The target is a HicB-like antitoxin domain-containing protein from Actinomycetota.

Target sequence: MSGDQEIELIFEPQAEGGYSVYAPDLPGLHTQGEDMDDAFANAEEAVALYVEGLREDGESLDLGVIVRRRIKLPA

Starting nanobody, numbered sequentially: QVQLVESGGGLVQAGGSLRLSCAASGNLRYINLVGWYRQTPGSQRELVATIQKVYGKVAGNTNYVDSVKGRFTISGDNAKNTVYLQMSSLKPEDTAVYYCNLEKFISHDLPPEEYWGQGTQVTVSS

All structures and binding outcomes here are computed predictions, and none has been measured.

## Variant 1

Problem: Is the binder carrying Tyr30Ile, Val54Leu and Phe105Met predicted to bind worse than the starting design?

Solution: Yes, far worse. Originally, Tyr30 rests on target Pro27 and Gly28, Val54 on Ala46, Leu49 and Tyr50, and Phe105 on Gly28 and His30. The replacements are hydrophobic too, so shape may matter, but the variant cannot be placed reliably. The starting design remains the parent.

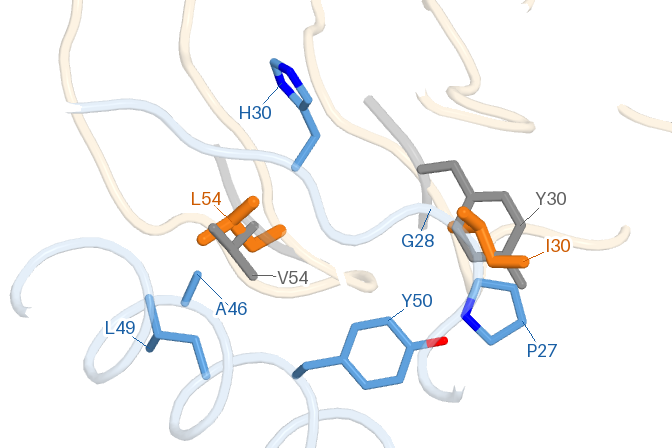
Val54Leu and Tyr30Ile, old side chains gray and new ones orange, with target Pro27, Gly28, Leu49 and Tyr50 in blue. Throughout, dashed lines are the polar contacts of just the one model drawn; only those that persist from model to model count as bonds in the text.

## Variant 2

Problem: With Tyr55Val, Lys57Ser and Ala59Thr, do we expect a stronger binder than the parent, or a weaker one?

Solution: A much weaker one is predicted. In the parent, Tyr55 lies along a target helix and hydrogen-bonds to Asp57, Lys57 pairs with target Glu56, and Ala59 only grazes the surface. Shortening the two long side chains plausibly sacrifices these interactions, though no dependable complex emerges.

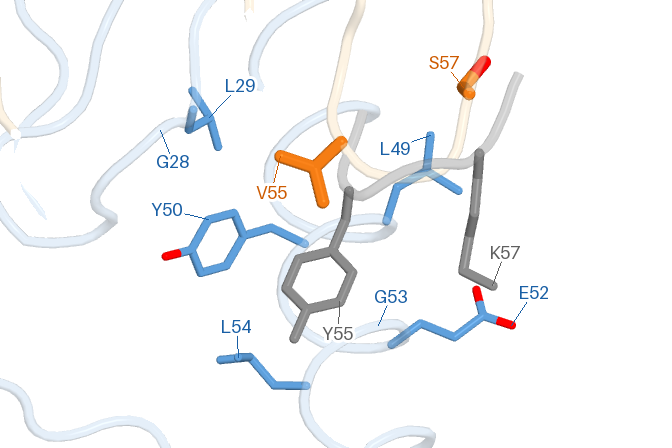
Tyr55Val and Lys57Ser beside target Leu49, Tyr50, Glu52 and Gly53.

## Variant 3

Problem: Say we engineer Asn32Ser, Val54Trp and Phe105Gln into the binder. Gain, loss, or no real change?

Solution: A large predicted loss. Tryptophan may crowd the helical patch that Val54 occupies, and glutamine removes the ring lying against target Gly28 and His30. Asn32 only brushes that histidine. With the variant's placement uncertain, no single mutation can be blamed.

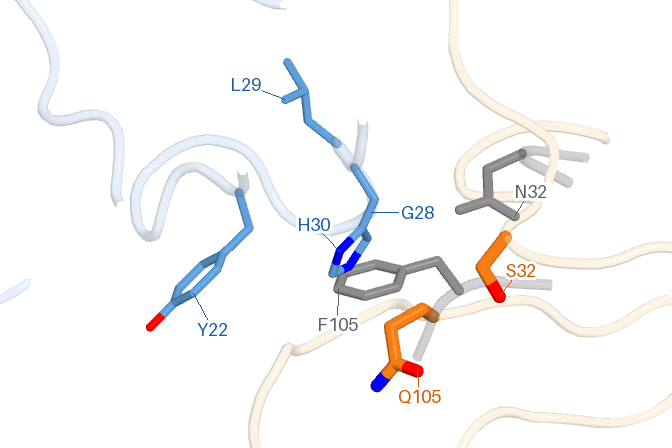
Phe105Gln and Asn32Ser near target Tyr22, Gly28 and His30.

## Variant 4

Problem: Would Arg29Tyr, Tyr55Ile and His108Phe disrupt binding?

Solution: Yes, predicted binding is severely disrupted. The parent's Arg29 forms salt bridges with target Asp57 and Glu59, while Tyr55 hydrogen-bonds to Asp57 and His108 to Glu12 and Tyr22. Each mutation removes the polar group responsible, a likely cost, although there is no trustworthy model to inspect.

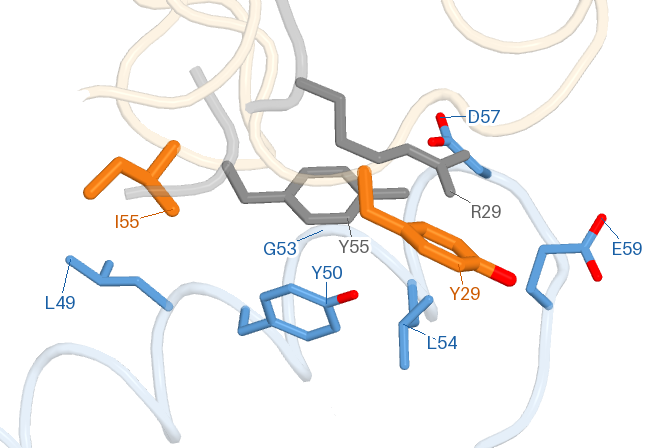
Tyr55Ile and Arg29Tyr with target Tyr50, Asp57 and Glu59.

## Variant 5

Problem: Is the Arg29Lys and Tyr30Arg variant going to bind worse?

Solution: No, it is predicted to bind better, and becomes the parent. Lys29 keeps the salt bridge to target Asp57 but not Glu59, and Arg30 takes over the packing against Pro27 and Gly28. Binder Tyr55 loses its packing against Asp57. These contacts do not explain the gain, though extra positive charge may suit this acidic target.

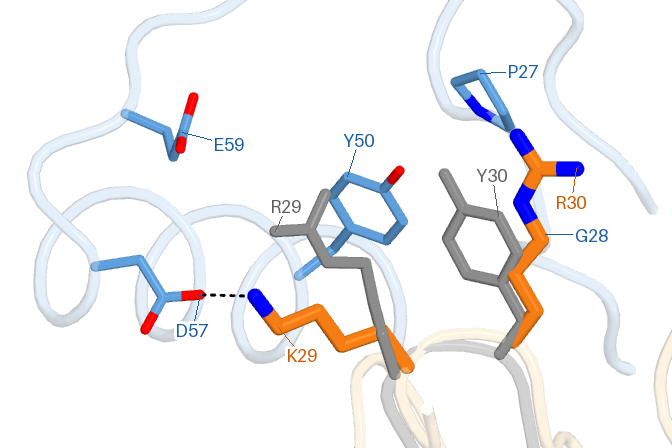
Tyr30Arg and Arg29Lys beside target Pro27, Gly28, Asp57 and Glu59.

## Variant 6

Problem: Which better describes the Gln52Glu variant, stronger than the parent or weaker?

Solution: Far weaker, by prediction. Binder Gln52 hydrogen-bonds to target Gln32 in this parent. Glutamate has a similar shape, but its negative charge may be unwelcome here. The modelled complex is too uncertain to say more.

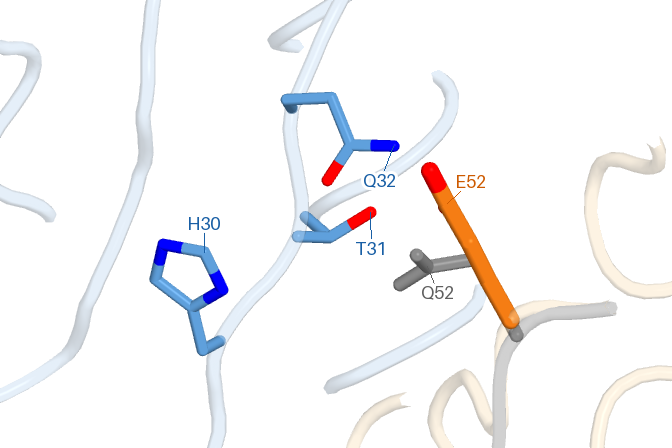
Gln52Glu laid onto the parent's pose, with target His30, Thr31 and Gln32.

## Variant 7

Problem: Say we introduce Asn32Asp, Tyr55Phe and Lys57Tyr. Gain, loss, or no real change?

Solution: A large loss is computed. The parent's Asn32 hydrogen-bonds to target His30, Tyr55 to Asp57, and Lys57 pairs with Glu56. The variant finds no convincing placement, perhaps because it endangers all these interactions while making the binder more negative.

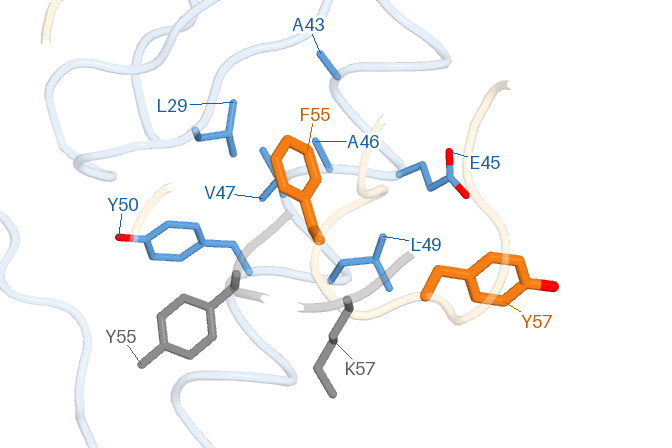
Lys57Tyr and Tyr55Phe laid onto the parent's pose, near target Glu45, Leu49 and Tyr50.

## Variant 8

Problem: Would Ile31Ser disrupt binding?

Solution: No, it enhances predicted binding and is carried forward. Ile31 has no lasting contact, whereas Ser31 nestles against target Leu29 and His30 and hydrogen-bonds to the backbone of Gly28 and His30, including a main-chain pairing with Gly28. A small polar side chain probably lets the two loops meet closely.

Elsewhere, binder Lys29 reaches target Glu59, Arg30 reaches Tyr50 and Asn61 bonds to Thr31. In exchange, Tyr55 lets go of target Leu54 and Asp57, and Lys57 of target Glu52.

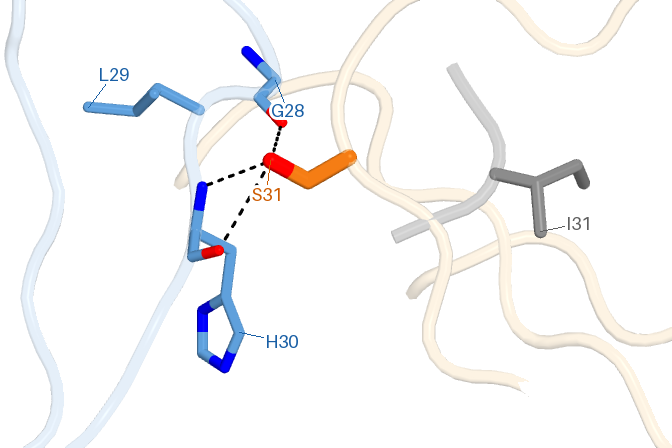
Ile31Ser with target Gly28, Leu29 and His30, the old binder laid onto the new pose.

## Variant 9

Problem: Is the Lys57Ser variant going to bind worse?

Solution: Yes, far worse in the prediction. Lys57 lies against target Leu49 and forms a salt bridge with Glu56, while serine merely skims Leu49. The binder shifts, and Lys29 and Asn61 lose contacts too. This lone mutation suggests that lysine's reach and charge help hold the binder in position.

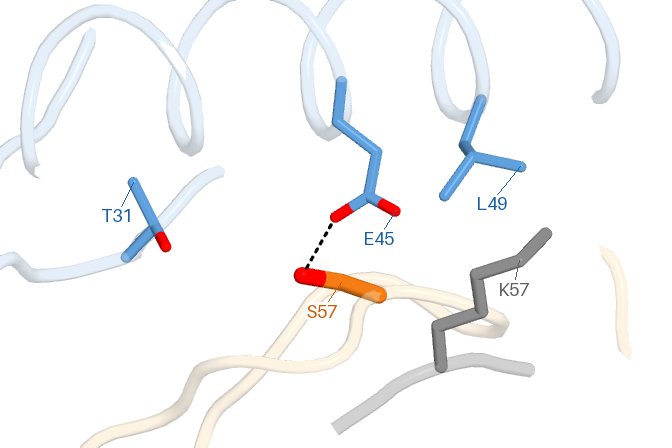
Lys57Ser with target Thr31, Glu45 and Leu49, the old binder laid onto the new pose.

## Variant 10

Problem: With Ser31 now in the binder, does Gln52Glu make it stronger or weaker?

Solution: Much weaker, the prediction says. The residue trades a hydrogen bond to the backbone of target His30 for one to Thr31. Binder Tyr55 recovers Leu54 and Asp57, but Lys29 loses target Glu59, Arg30 loses Tyr50 and Asn61 loses Thr31. The new bond apparently cannot offset those losses and the added negative charge.

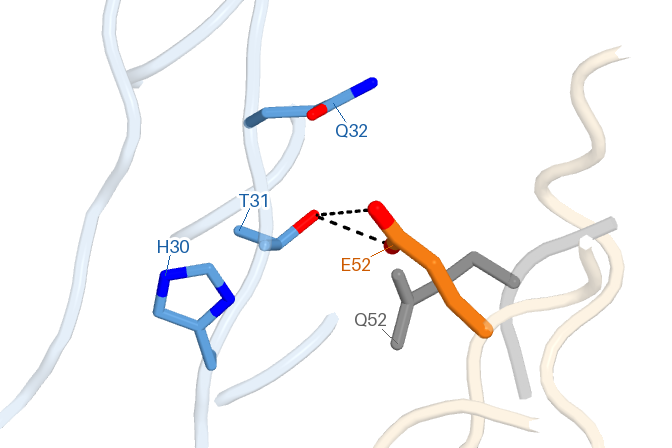
Gln52Glu beside target His30, Thr31 and Gln32.

## Variant 11

Problem: Say we combine Gln52Glu with Lys53Val and Glu103Lys. Gain, loss, or no real change?

Solution: A predicted gain, and all three mutations join the parent. Binder Glu52 again exchanges target His30 for Thr31, now packing against it as well. Lys57 regains target Glu52, while Ala59 and the Gly60 backbone engage Glu45.

Binder positions 53 and 103 make no sustained target contact before or after, yet as a pair these mutations reverse the outcome of Gln52Glu alone. They may adjust the loops, or help by cancelling the added negative charge.

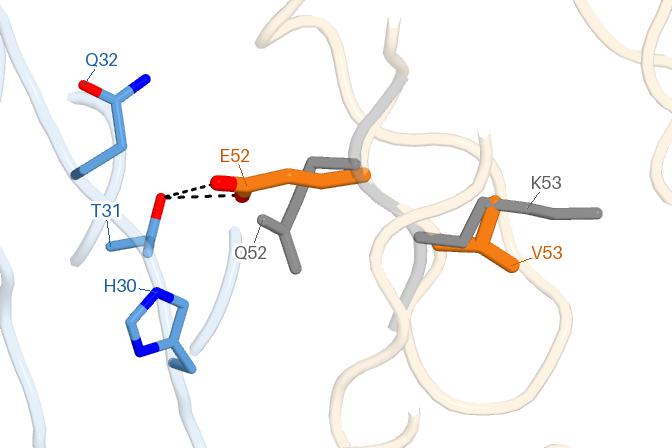
Gln52Glu and Lys53Val with target His30, Thr31 and Gln32.

## Variant 12

Problem: Would Ser31His, Ala59Lys and His108Ser disrupt binding?

Solution: Yes, modelled binding falls sharply. His31 still touches target Leu29 and His30 but lacks serine's hydrogen bonds to Gly28, possibly because it is too bulky. Ser108 retains contact with target Tyr22. Lys59 adds helix packing and a salt bridge to target Glu45, yet binder Arg30, Val54 and Asn61 all shed contacts.

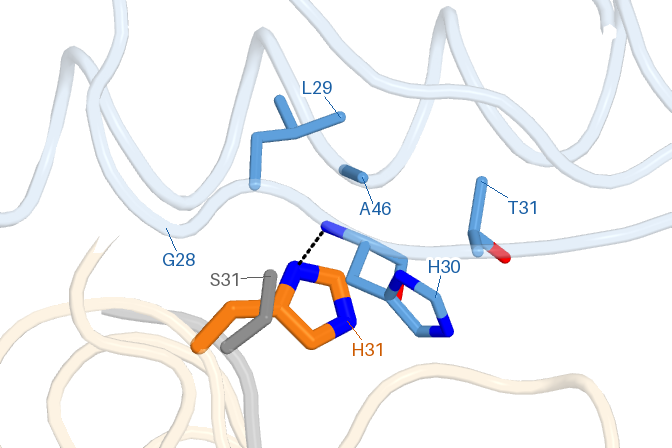
Ser31His among target Gly28, Leu29, His30 and Thr31.

## Variant 13

Problem: Is the variant with Ser31Thr, Tyr55Leu and Ile106Gly going to bind worse?

Solution: Yes, it is expected to bind far worse. In the parent, Ser31 and Ile106 both make main-chain hydrogen bonds with target Gly28, and Tyr55 covers Tyr50, Gly53 and Leu54. Threonine might crowd the target loop, glycine loosen CDR3, or leucine fit the helix poorly. No reliable structure distinguishes these possibilities.

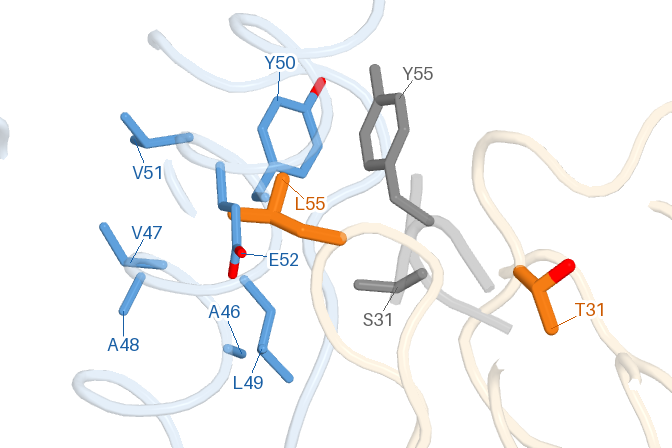
Tyr55Leu and Ser31Thr laid onto the parent's pose, near target Ala46, Leu49 and Tyr50.

## Variant 14

Problem: Do Arg30Met, Tyr55Phe and Ala59Arg give a stronger binder than the parent, or a weaker one?

Solution: A far weaker one, as computed. Met30 and Phe55 preserve their predecessors' packing. Arg59 spreads across the target helix, hydrogen-bonding to Thr31 and Asn42 and pairing with Glu45. However, binder Gly60 and Asn61 lose their hold on those same residues, so arginine may be displacing useful neighbors.

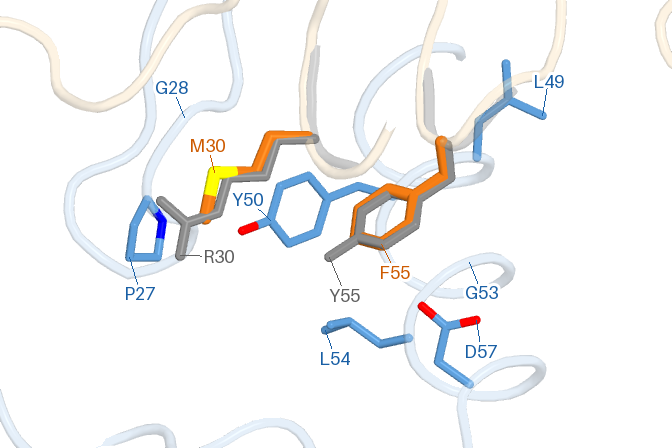
Tyr55Phe and Arg30Met with target Pro27, Gly28, Tyr50 and Leu54.

## Variant 15

Problem: Say we make Tyr55Lys and Ser107Ala. Gain, loss, or no real change?

Solution: A large loss in predicted binding. Lys55 keeps tyrosine's packing partners and adds a salt bridge to target Asp57, while Ala107 gives up only a faint touch on Gly28. Binder Arg30 slips off target Tyr50, and Phe105 off Gly28. A flexible chain may support the interface less well than a ring, though the mutations are not separated.

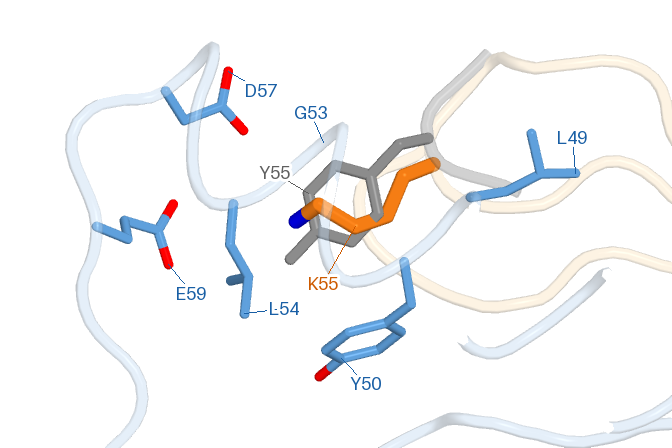
Tyr55Lys beside target Tyr50, Gly53, Leu54 and Asp57.

## Variant 16

Problem: Would Arg30Thr, Ser31Phe and Ala59His disrupt binding?

Solution: Yes, a major disruption is predicted. Thr30 holds target Gly28 but loses Pro27 and Tyr50, and Phe31, probably too large, keeps none of serine's contacts. Binder Lys29 and Lys57 also lose interactions. His59 meets target Glu45 and Leu49, and binder Asn32 and Tyr55 gain hydrogen bonds, apparently without making up the difference.

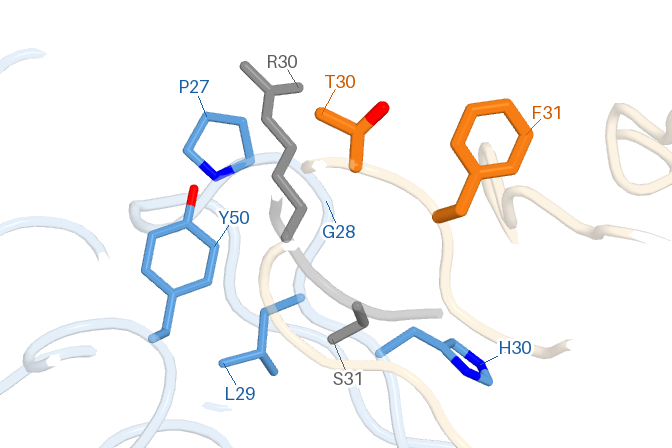
Arg30Thr and Ser31Phe with target Pro27, Gly28, His30 and Tyr50.

## What the target wants

The best design is variant 11, predicted to bind far better than the start. It carries Arg29Lys, Tyr30Arg, Ile31Ser, Gln52Glu, Lys53Val and Glu103Lys.

Final sequence: QVQLVESGGGLVQAGGSLRLSCAASGNLKRSNLVGWYRQTPGSQRELVATIEVVYGKVAGNTNYVDSVKGRFTISGDNAKNTVYLQMSSLKPEDTAVYYCNLKKFISHDLPPEEYWGQGTQVTVSS

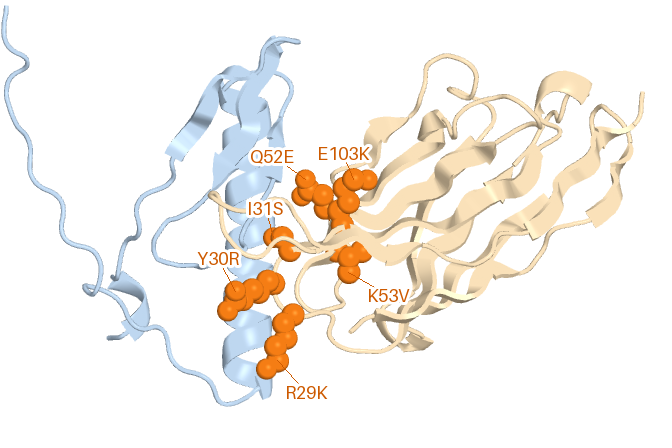
The final complex, target pale blue and binder pale orange, with side chains that differ from the start as orange spheres.

At the target's Pro27 to His30 loop, the predictions favor a small polar residue at binder position 31, where serine is the only mutation to help on its own. Arg30, Phe105 and the Ile106 backbone hold the same loop, and His108 rests on target Tyr22.

Along the target helix, they favor compact hydrophobic Val54 and aromatic Tyr55, although neither is tested alone. Long positive side chains meet the acidic residues, with Lys57 facing target Glu56 and Lys29 facing Asp57 and Glu59. A small Ala59 appears to leave room for Gly60 and Asn61 to reach the target.

The predictions argue against bulk at binder positions 31 and 59, shortening Lys57, and introducing Glu52 without its companion mutations. They also caution against counting on a new salt bridge when the contacts around it are lost.